The starting design was a 116-residue nanobody modelled against Hfq, a bacterial RNA-binding protein. Its CDR1 loop lay against a helix near the target's N-terminus, while CDR2 reached from that helix to the C-terminal stretch and paired with its backbone.

Target sequence: MAAVNIQDNVLQYLKSEREIIKIFLMKGFQIQGTVIDFDTFVILLESEGKKQLIYKHAISTIQLPDNFNLTA

Starting nanobody: QVQLVESGGGLVRTGGSLRLSCAASGSISSPNFRKWYRQAPGLQREWIATIFSERLVRYASSVEGRFTGSRENEETVYLYLNNLEPEDTAVYYCEVLDPETDEYYWGQGTQVTVSS

The two are predicted to dock like this:
């Protein structure tokens, strides 16, 4: 059975839509920007005109845009 | 090569409900999120929902609370249309990204017609 990978689906969607998202890093820092690209280990984010390479292991939470819901 | 077939459309009265299906065949790999769009004659297509997993869905504000998307597996997704209004009349399309080419594909669509 082919897997449904929630992380890849959400990240690719956010990249394609150029949504502004908020990422909370482990030590309580946060950064806001748009996903430019990603791979297994990193997310490339554009924030305030600067590009930042964020290692996924440093991420606590990615705050999704509005209207994401769970179906019953 | 992915092929998409939408089905489940039909004629219903205002306030009615339908379940649309989108079946994909062929090689399906990540990313494999599925989008639903609709297009009425003479209008631009309108995004309705994006289905990320069996339960995680993002909706357009125009349909939130009335439409529900779900995913059965990697091949098949559904769109439940409730409390339908004449303005929901359109051809409904399912769309998938081909990760090799970064191009989106959609099928032939399924007609939904809501009478007053």
């Amino acid at each position: 059975m082919a897997a449904v990978n929630i992380q890849d689906n959400v990240l690719q969607y956010l990249k394609s839509e150029r949504e502004i998202i908020k990422i909370f890093l482990m030590k309580g820092f946060q950064i806001q920007g748009t996903v430019i690209d990603f791979d297994t280990f990193v997310i490339l984010l554009e924030s305030e005109g600067k590009k930042q390479l964020i290692y996924k292991h440093a991420i606590s939470t990615i705050q999704l845009p509005d209207n994401f819901n769970l179906t019953a | 090569q992915v092929q998409l077939v939408e089905s489940g459309g039909g004629l219903v009265r205002t306030g009615g409900s339908l379940r649309l299906s989108c079946a994909a065949s062929g090689s399906i790999s990540s990313p494999n999120f599925r989008k639903w769009y609709r297009q009425a004659p003479g209008l631009q297509r309108e995004w309705i929902a994006t289905i990320f997993s069996e339960r995680l869905v993002r909706y357009a504000s125009s349909v939130e609370g009335r439409f529900t998307g779900s995913r059965e597996n990697e091949e098949t997704v559904y769109l439940y249309l409730n409390n339908l209004e004449p303005e929901d009349t359109a051809v409904y399309y399912c769309e998938v990204l081909d990760p090799e080419t970064d191009e989106y594909y959609w099928g032939q669509g399924t007609q939904v017609t809501v009478s007053s």

Residues are numbered sequentially along each chain, not by an antibody scheme. Every structure and every effect on binding here was computed by a prediction model rather than measured. Each design was made from the parent sequence, meaning the best one so far.

## Design 1: positions 30 and 52

Serine 30 and phenylalanine 52 both went to tyrosine. Ser30 had hydrogen-bonded to the target's Asp8, and Phe52 had nestled among its Asn9, Val10, Tyr13 and Phe68. Predicted binding deteriorated sharply, and the model found no reliable pose. The pocket around Phe52 may lack room for a hydroxyl, though neither swap was tested alone.

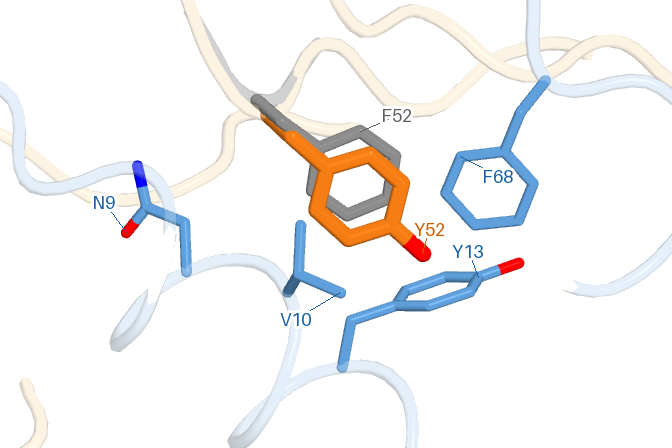
Phenylalanine 52 to tyrosine, overlaid on the parent's pose, with the old side chain gray, the new one orange, and target Asn9, Val10, Tyr13 and Phe68 blue. These views use one predicted model apiece and draw its polar contacts as dashes; a bond that most other predictions lack is treated as absent in the text.

## Design 2: positions 32 and 52

Asparagine 32 to arginine accompanied phenylalanine 52 to tyrosine. Asn32 had hydrogen-bonded to the target's Asn9 and Ala3 backbone. Grafting these onto the parent sequence greatly loosened its predicted grip and left its placement uncertain. Arginine may be too long for those close bonds, or Tyr52 may have been responsible.

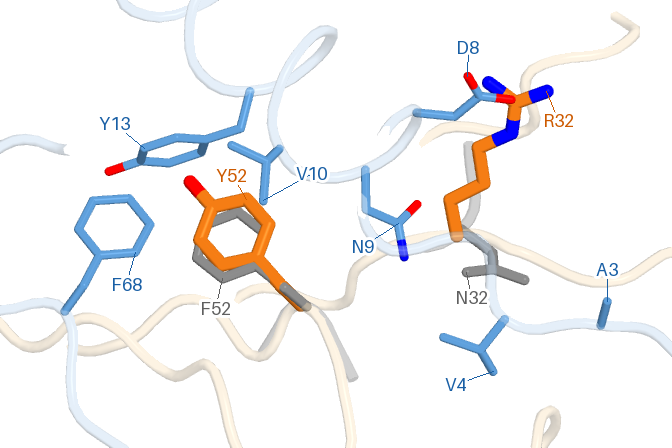
Asparagine 32 to arginine and phenylalanine 52 to tyrosine, overlaid on the parent's pose near target Ala3, Asn9 and Tyr13.

## Design 3: positions 59 and 97

Tyrosine 59 went to histidine and leucine 97 to tyrosine. Tyr59 had rested on the target's Asn69 and paired with its Asn67 backbone, while Leu97 had touched its Gln12. Per the model, the swaps probably boosted affinity, and both were carried forward.

His59 kept the backbone pairing and added a hydrogen bond to target Asn69, whose amide may suit a smaller, polar ring. Tyr97 still met Gln12, and the binder's Tyr104 gained a bond to target Ser16, so the credit could lie with either swap.

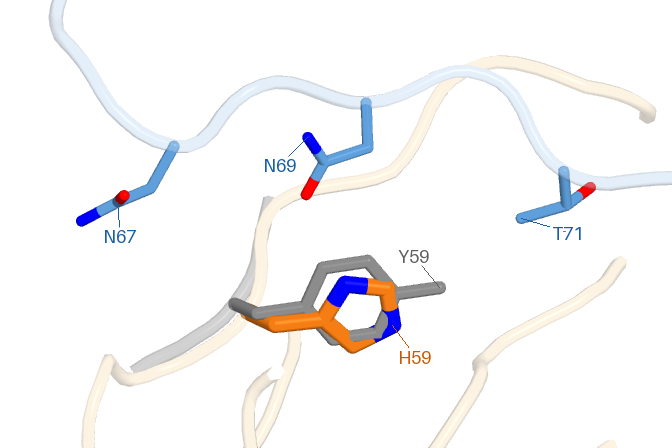
Tyrosine 59 to histidine beside target Asn67, Asn69 and Thr71.

## Design 4: positions 30, 55 and 58

The swaps were serine 30 to arginine, arginine 55 to serine and arginine 58 to valine. Ser30 had bonded to target Asp8, and Arg55 to the target's Thr71 backbone. Arg58 had formed a salt bridge with target Glu19, hydrogen-bonded to Tyr13 and the Asp66 backbone, and lain against Asn67 and Phe68.

Modelled binding fell far below the parent's, with no dependable pose. Valine has neither the reach nor the charge of Arg58, making that swap the likeliest cause.

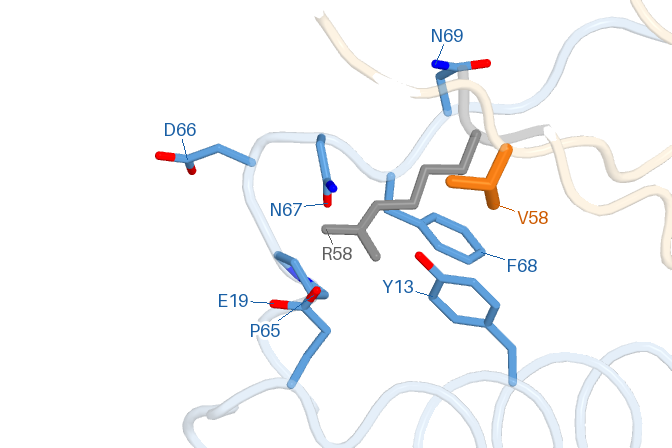
Arginine 58 to valine among target Tyr13, Glu19, Asp66 and Phe68.

## Design 5: positions 52 and 54

Phenylalanine 52 went to valine and glutamate 54 to histidine. Phe52 had sat against the target's Tyr13 and Phe68 rings, whereas Glu54 had only grazed its Thr71. The pair severely weakened the computed grip, and no clear pose emerged. Valine probably left the aromatic pocket underfilled, though His54 may have contributed.

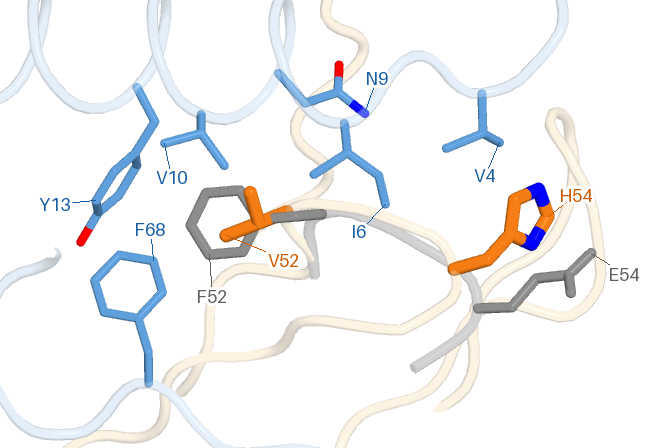
Phenylalanine 52 to valine and glutamate 54 to histidine, overlaid on the parent's pose near target Ile6, Val10, Tyr13 and Phe68.

## Design 6: positions 55 and 57

Arginine 55 to serine came with valine 57 to leucine. Arg55 had bonded to the target's Thr71 backbone, and Val57 had paired with its Asn69 backbone while touching both residues. The model suggested higher affinity, and this became the parent sequence.

Ser55 retained the backbone-to-backbone bond, which needs no long side chain. Leu57 kept valine's contacts and also reached target Leu70, while the binder's Leu56 and His59 gained packing. A closer fit along the C-terminal stretch may explain the gain.

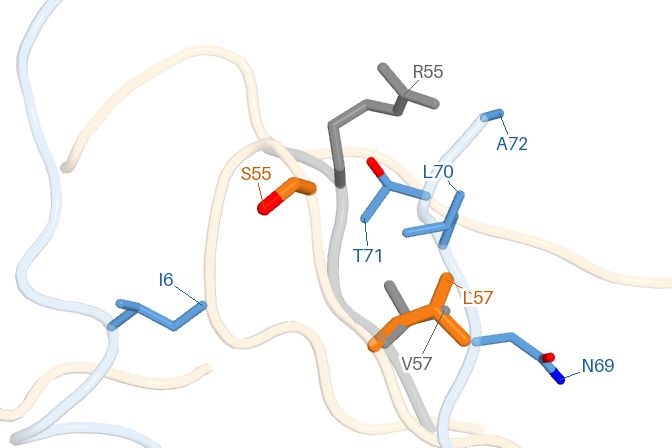
Arginine 55 to serine and valine 57 to leucine along target Asn69, Leu70 and Thr71.

## Design 7: positions 33 and 57

Phenylalanine 33 went to tyrosine and leucine 57 to isoleucine. Phe33 had covered the target's Asn9, Gln12 and Tyr13, and Leu57 its Asn69 through Thr71. Predicted binding held about steady, so the parent sequence stayed.

Tyr33 preserved the ring's contacts, suggesting room for a hydroxyl here. Ile57 no longer reached target Leu70 and the binder's His59 lost packing, perhaps offset by new bonds from Asn32 to the target's N-terminal backbone.

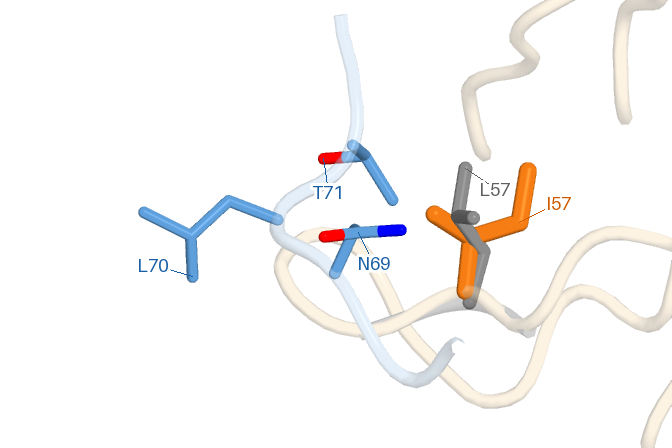
Leucine 57 to isoleucine beside target Asn69, Leu70 and Thr71.

## Design 8: positions 33 and 57 again

Phenylalanine 33 to serine changed the residue lying on the target's helix, and leucine 57 to tyrosine changed the one touching its Leu70. Together they loosened the modelled grip drastically, leaving the nanobody without a settled position. Serine probably could not replace the ring's broad contact, and tyrosine may have been too bulky at 57.

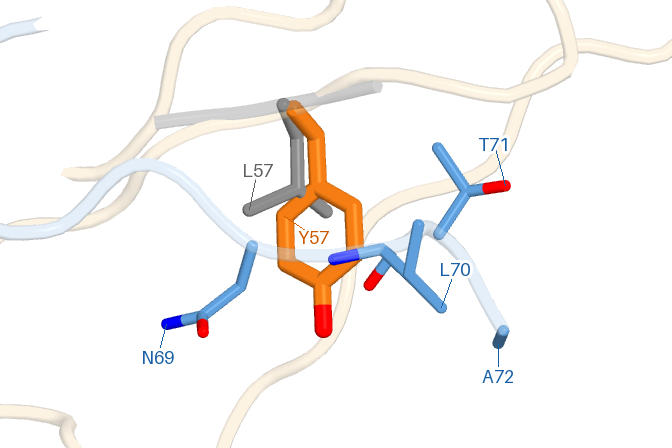
Leucine 57 to tyrosine, overlaid on the parent's pose along target Asn69 through Ala72.

## Design 9: positions 50 and 97

Threonine 50 went to serine and tyrosine 97 back to leucine. The old residues had touched the target's Tyr13 and Gln12, respectively. According to the model, affinity probably dropped steeply, and the pose was unreliable. Because Leu97 had been compatible with the starting interface, suspicion falls on the lost threonine methyl, but the pair cannot be separated.

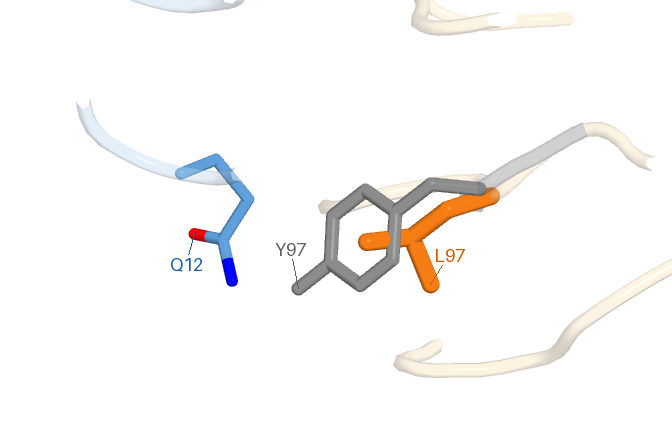
Tyrosine 97 to leucine, overlaid on the parent's pose beside target Gln12.

## Design 10: positions 54 and 59

Glutamate 54 went to phenylalanine and histidine 59 to isoleucine. The Glu54 backbone had bonded to target Thr71, and His59 had engaged target Asn67 and Asn69. Computed binding was far worse than the parent's.

Phe54 found the target's Ile6, Asn9 and Val10, but Ile59 kept only its backbone bond, and CDR1 lost hydrogen bonds to target Asp8 and Asn9. The new hydrophobic contact may have come at the expense of the polar network.

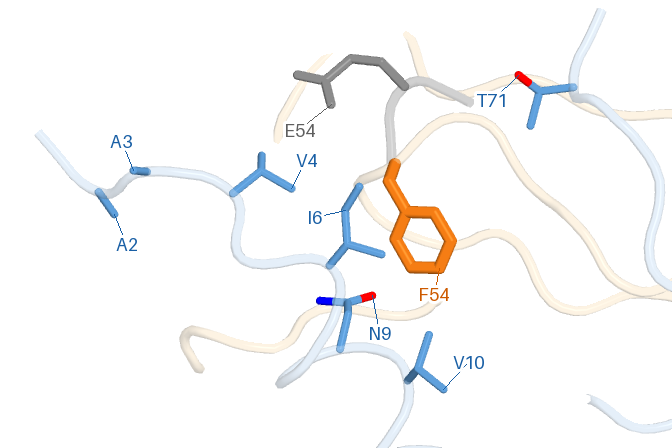
Glutamate 54 to phenylalanine near target Ile6, Asn9, Val10 and Thr71.

## Design 11: positions 32, 33 and 52

This design combined asparagine 32 to arginine, phenylalanine 33 to leucine and phenylalanine 52 to tyrosine. All three old residues had hydrogen-bonded through their backbones to target Asn9. Adding the swaps greatly weakened the predicted hold, with no trustworthy pose. The cluster around Asn9 probably depends on side-chain shape even where the backbone makes the bonds.

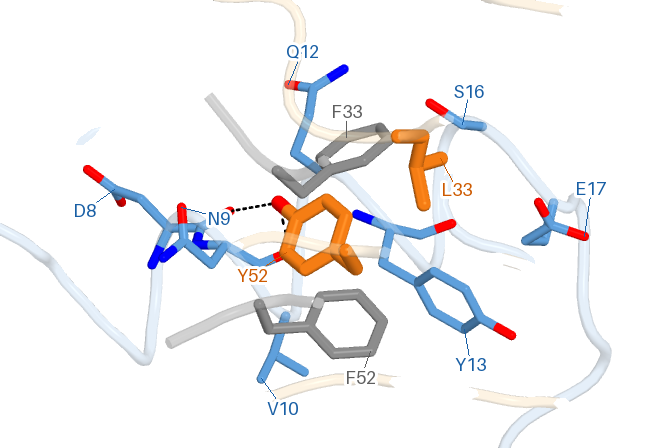
Phenylalanine 52 to tyrosine and phenylalanine 33 to leucine around target Asn9, Gln12 and Tyr13.

## Design 12: positions 32 and 104

Asparagine 32 went to serine and tyrosine 104 to asparagine. The old side chains had bonded to the target's Asn9 and Ser16, respectively. The model pointed to lower affinity.

Ser32 held Asn9 only through its backbone, and Asn104 made no lasting contact. The binder's Ser30 and Phe33 also lost hydrogen bonds. Both replacements may simply have been too short.

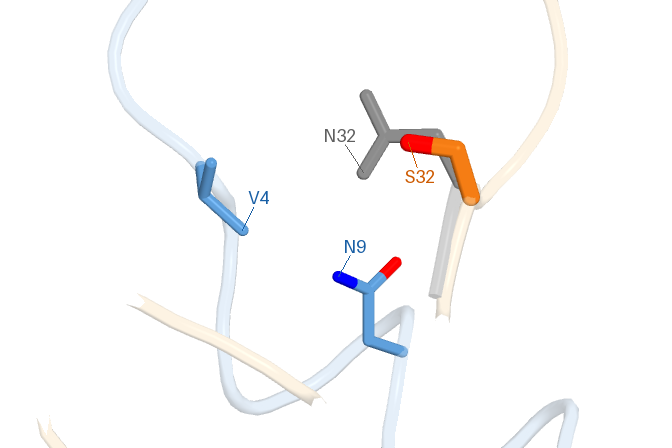
Asparagine 32 to serine near target Val4 and Asn9.

## Design 13: positions 30 and 58

Serine 30 went to glycine and arginine 58 to phenylalanine. Ser30 had bonded to target Asp8, while Arg58 had linked the target's Tyr13, Glu19 and Asp66. Predicted binding declined heavily, and the model could not place the nanobody with confidence. Phenylalanine offers packing but no salt bridge or side-chain hydrogen bonds, and glycine may also have slackened CDR1.

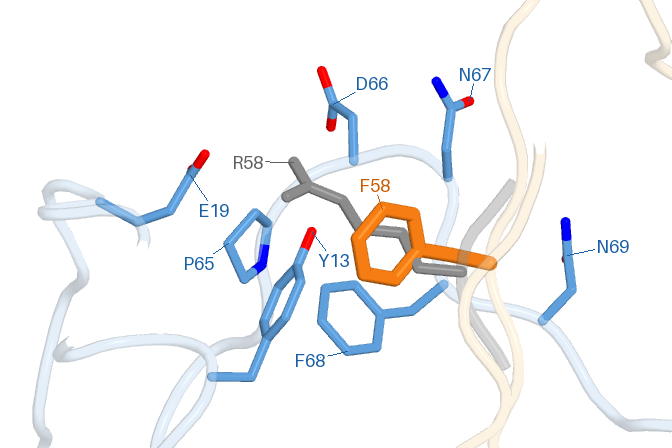
Arginine 58 to phenylalanine, overlaid on the parent's pose among target Tyr13, Glu19 and Asp66.

## Design 14: positions 53 and 56

Serine 53 went to asparagine and leucine 56 to alanine. Both had touched target Ile6, and Leu56 also met target Phe68. These swaps cost much of the modelled grip and left the pose unresolved. This hydrophobic patch probably suited neither a larger polar group nor a trimmed leucine.

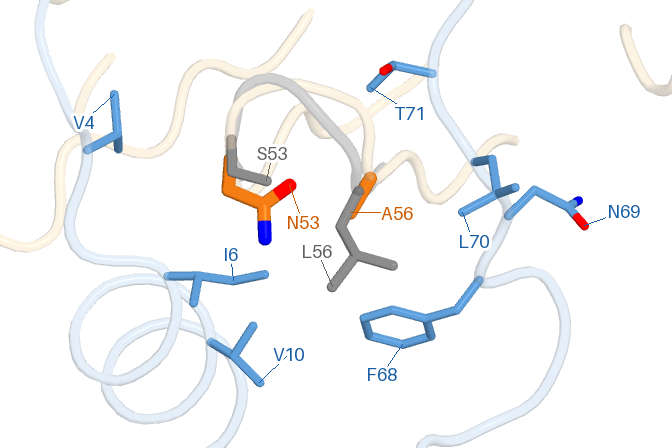
Serine 53 to asparagine and leucine 56 to alanine, overlaid on the parent's pose near target Ile6 and Phe68.

## Design 15: positions 28, 30 and 104

The swaps were isoleucine 28 to threonine, serine 30 to asparagine and tyrosine 104 to histidine. Ile28 had made no consistent contact, while Ser30 and Tyr104 had bonded to target Asp8 and Ser16. Per the model, affinity probably rose, and all three entered the parent sequence.

Thr28 now touched target Met1, and Asn30 and Asn32 bonded to the target's backbone at Ala3 and Ala2. His104 had no stable partner, and the binder's Pro99 replaced Tyr97 against target Gln12. Securing the N-terminal tail may have outweighed the lost bonds.

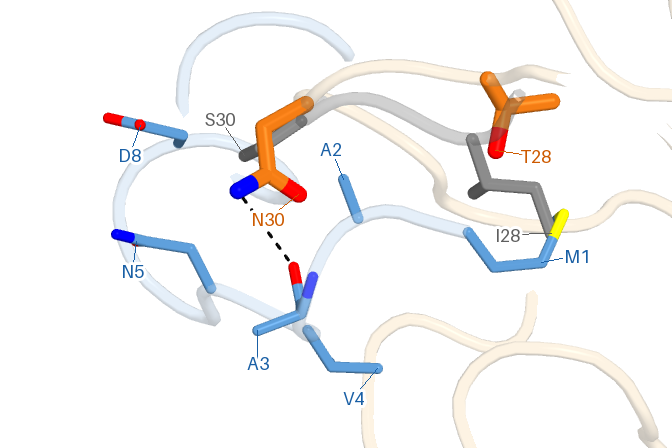
Isoleucine 28 to threonine and serine 30 to asparagine near target Met1, Ala3 and Asp8.

## Design 16: positions 30 and 59

Asparagine 30 went back to serine and histidine 59 back to tyrosine. Their side chains had bonded to the target's Ala3 backbone and Asn69, respectively. Computed binding deteriorated greatly, with no convincing pose. Losing bonds at both ends of the target may have mattered, but the contacts do not explain so large a fall, since the starting design had both Ser30 and Tyr59.

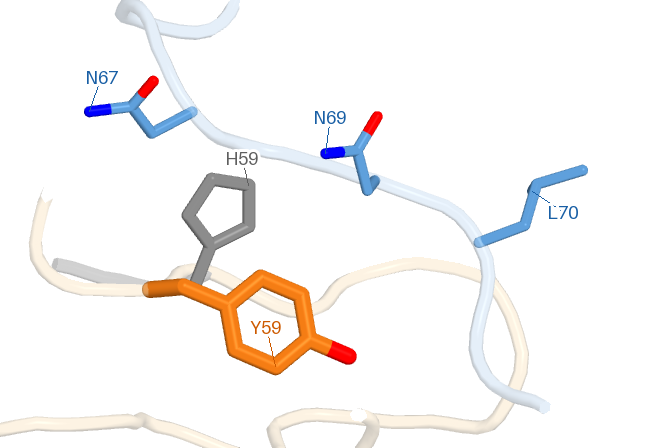
Histidine 59 to tyrosine, overlaid on the parent's pose beside target Asn67, Asn69 and Leu70.

## Design 17: positions 32 and 58

Asparagine 32 went to serine and arginine 58 to histidine. Asn32 had bonded to target Ala2 and Asn9, and Arg58 to target Tyr13, Glu19 and Asp66. Grafting in the pair left the predicted grip much looser.

His58 kept most of arginine's contacts but not the Glu19 salt bridge. Ser32 merely brushed Asn9, and the binder's Phe33 lost its bond to that residue. Reach and charge both probably mattered.

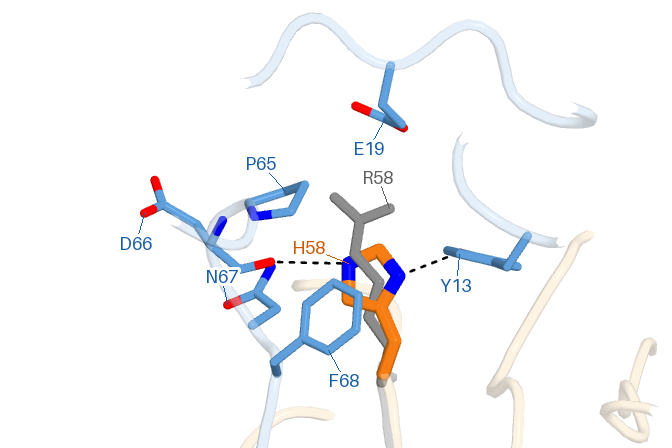
Arginine 58 to histidine among target Tyr13, Glu19, Asp66 and Phe68.

## What Hfq wants from a binder

Design 15 was the best overall, predicted to bind far better than the start. It carried Thr28, Asn30, Ser55, Leu57, His59, Tyr97 and His104.

Final nanobody: QVQLVESGGGLVRTGGSLRLSCAASGSTSNPNFRKWYRQAPGLQREWIATIFSESLLRHASSVEGRFTGSRENEETVYLYLNNLEPEDTAVYYCEVYDPETDEHYWGQGTQVTVSS

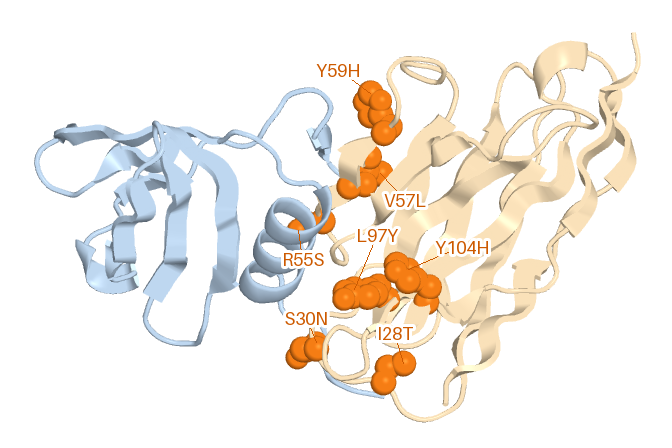
The final complex, with the target pale blue, the binder pale orange and side chains that differ from the start shown as orange spheres.

The predictions favor keeping the core around the target's Asn9 and Tyr13. On the binder, that means an amide at 32, an aromatic ring at 33, phenylalanine at 52, and packing from Thr50 and Leu56. Long, positive Lys35 and Arg58 complement the target's Glu17 and Glu19, although Lys35 was never varied.

At the edges, they favor Thr28 and Asn30 against the target's N-terminal tail. Along its C-terminal stretch, they favor intact backbone pairing from binder positions 55, 57 and 59, with serine sufficient at 55, leucine or isoleucine at 57 and a hydrogen-bonding histidine at 59.

They argue against resizing Asn32 or Phe52, removing the ring at 33, putting a bulky ring at 54, shortening Leu56 or replacing Arg58. Because every design combined swaps, each of these single-position preferences remains an inference.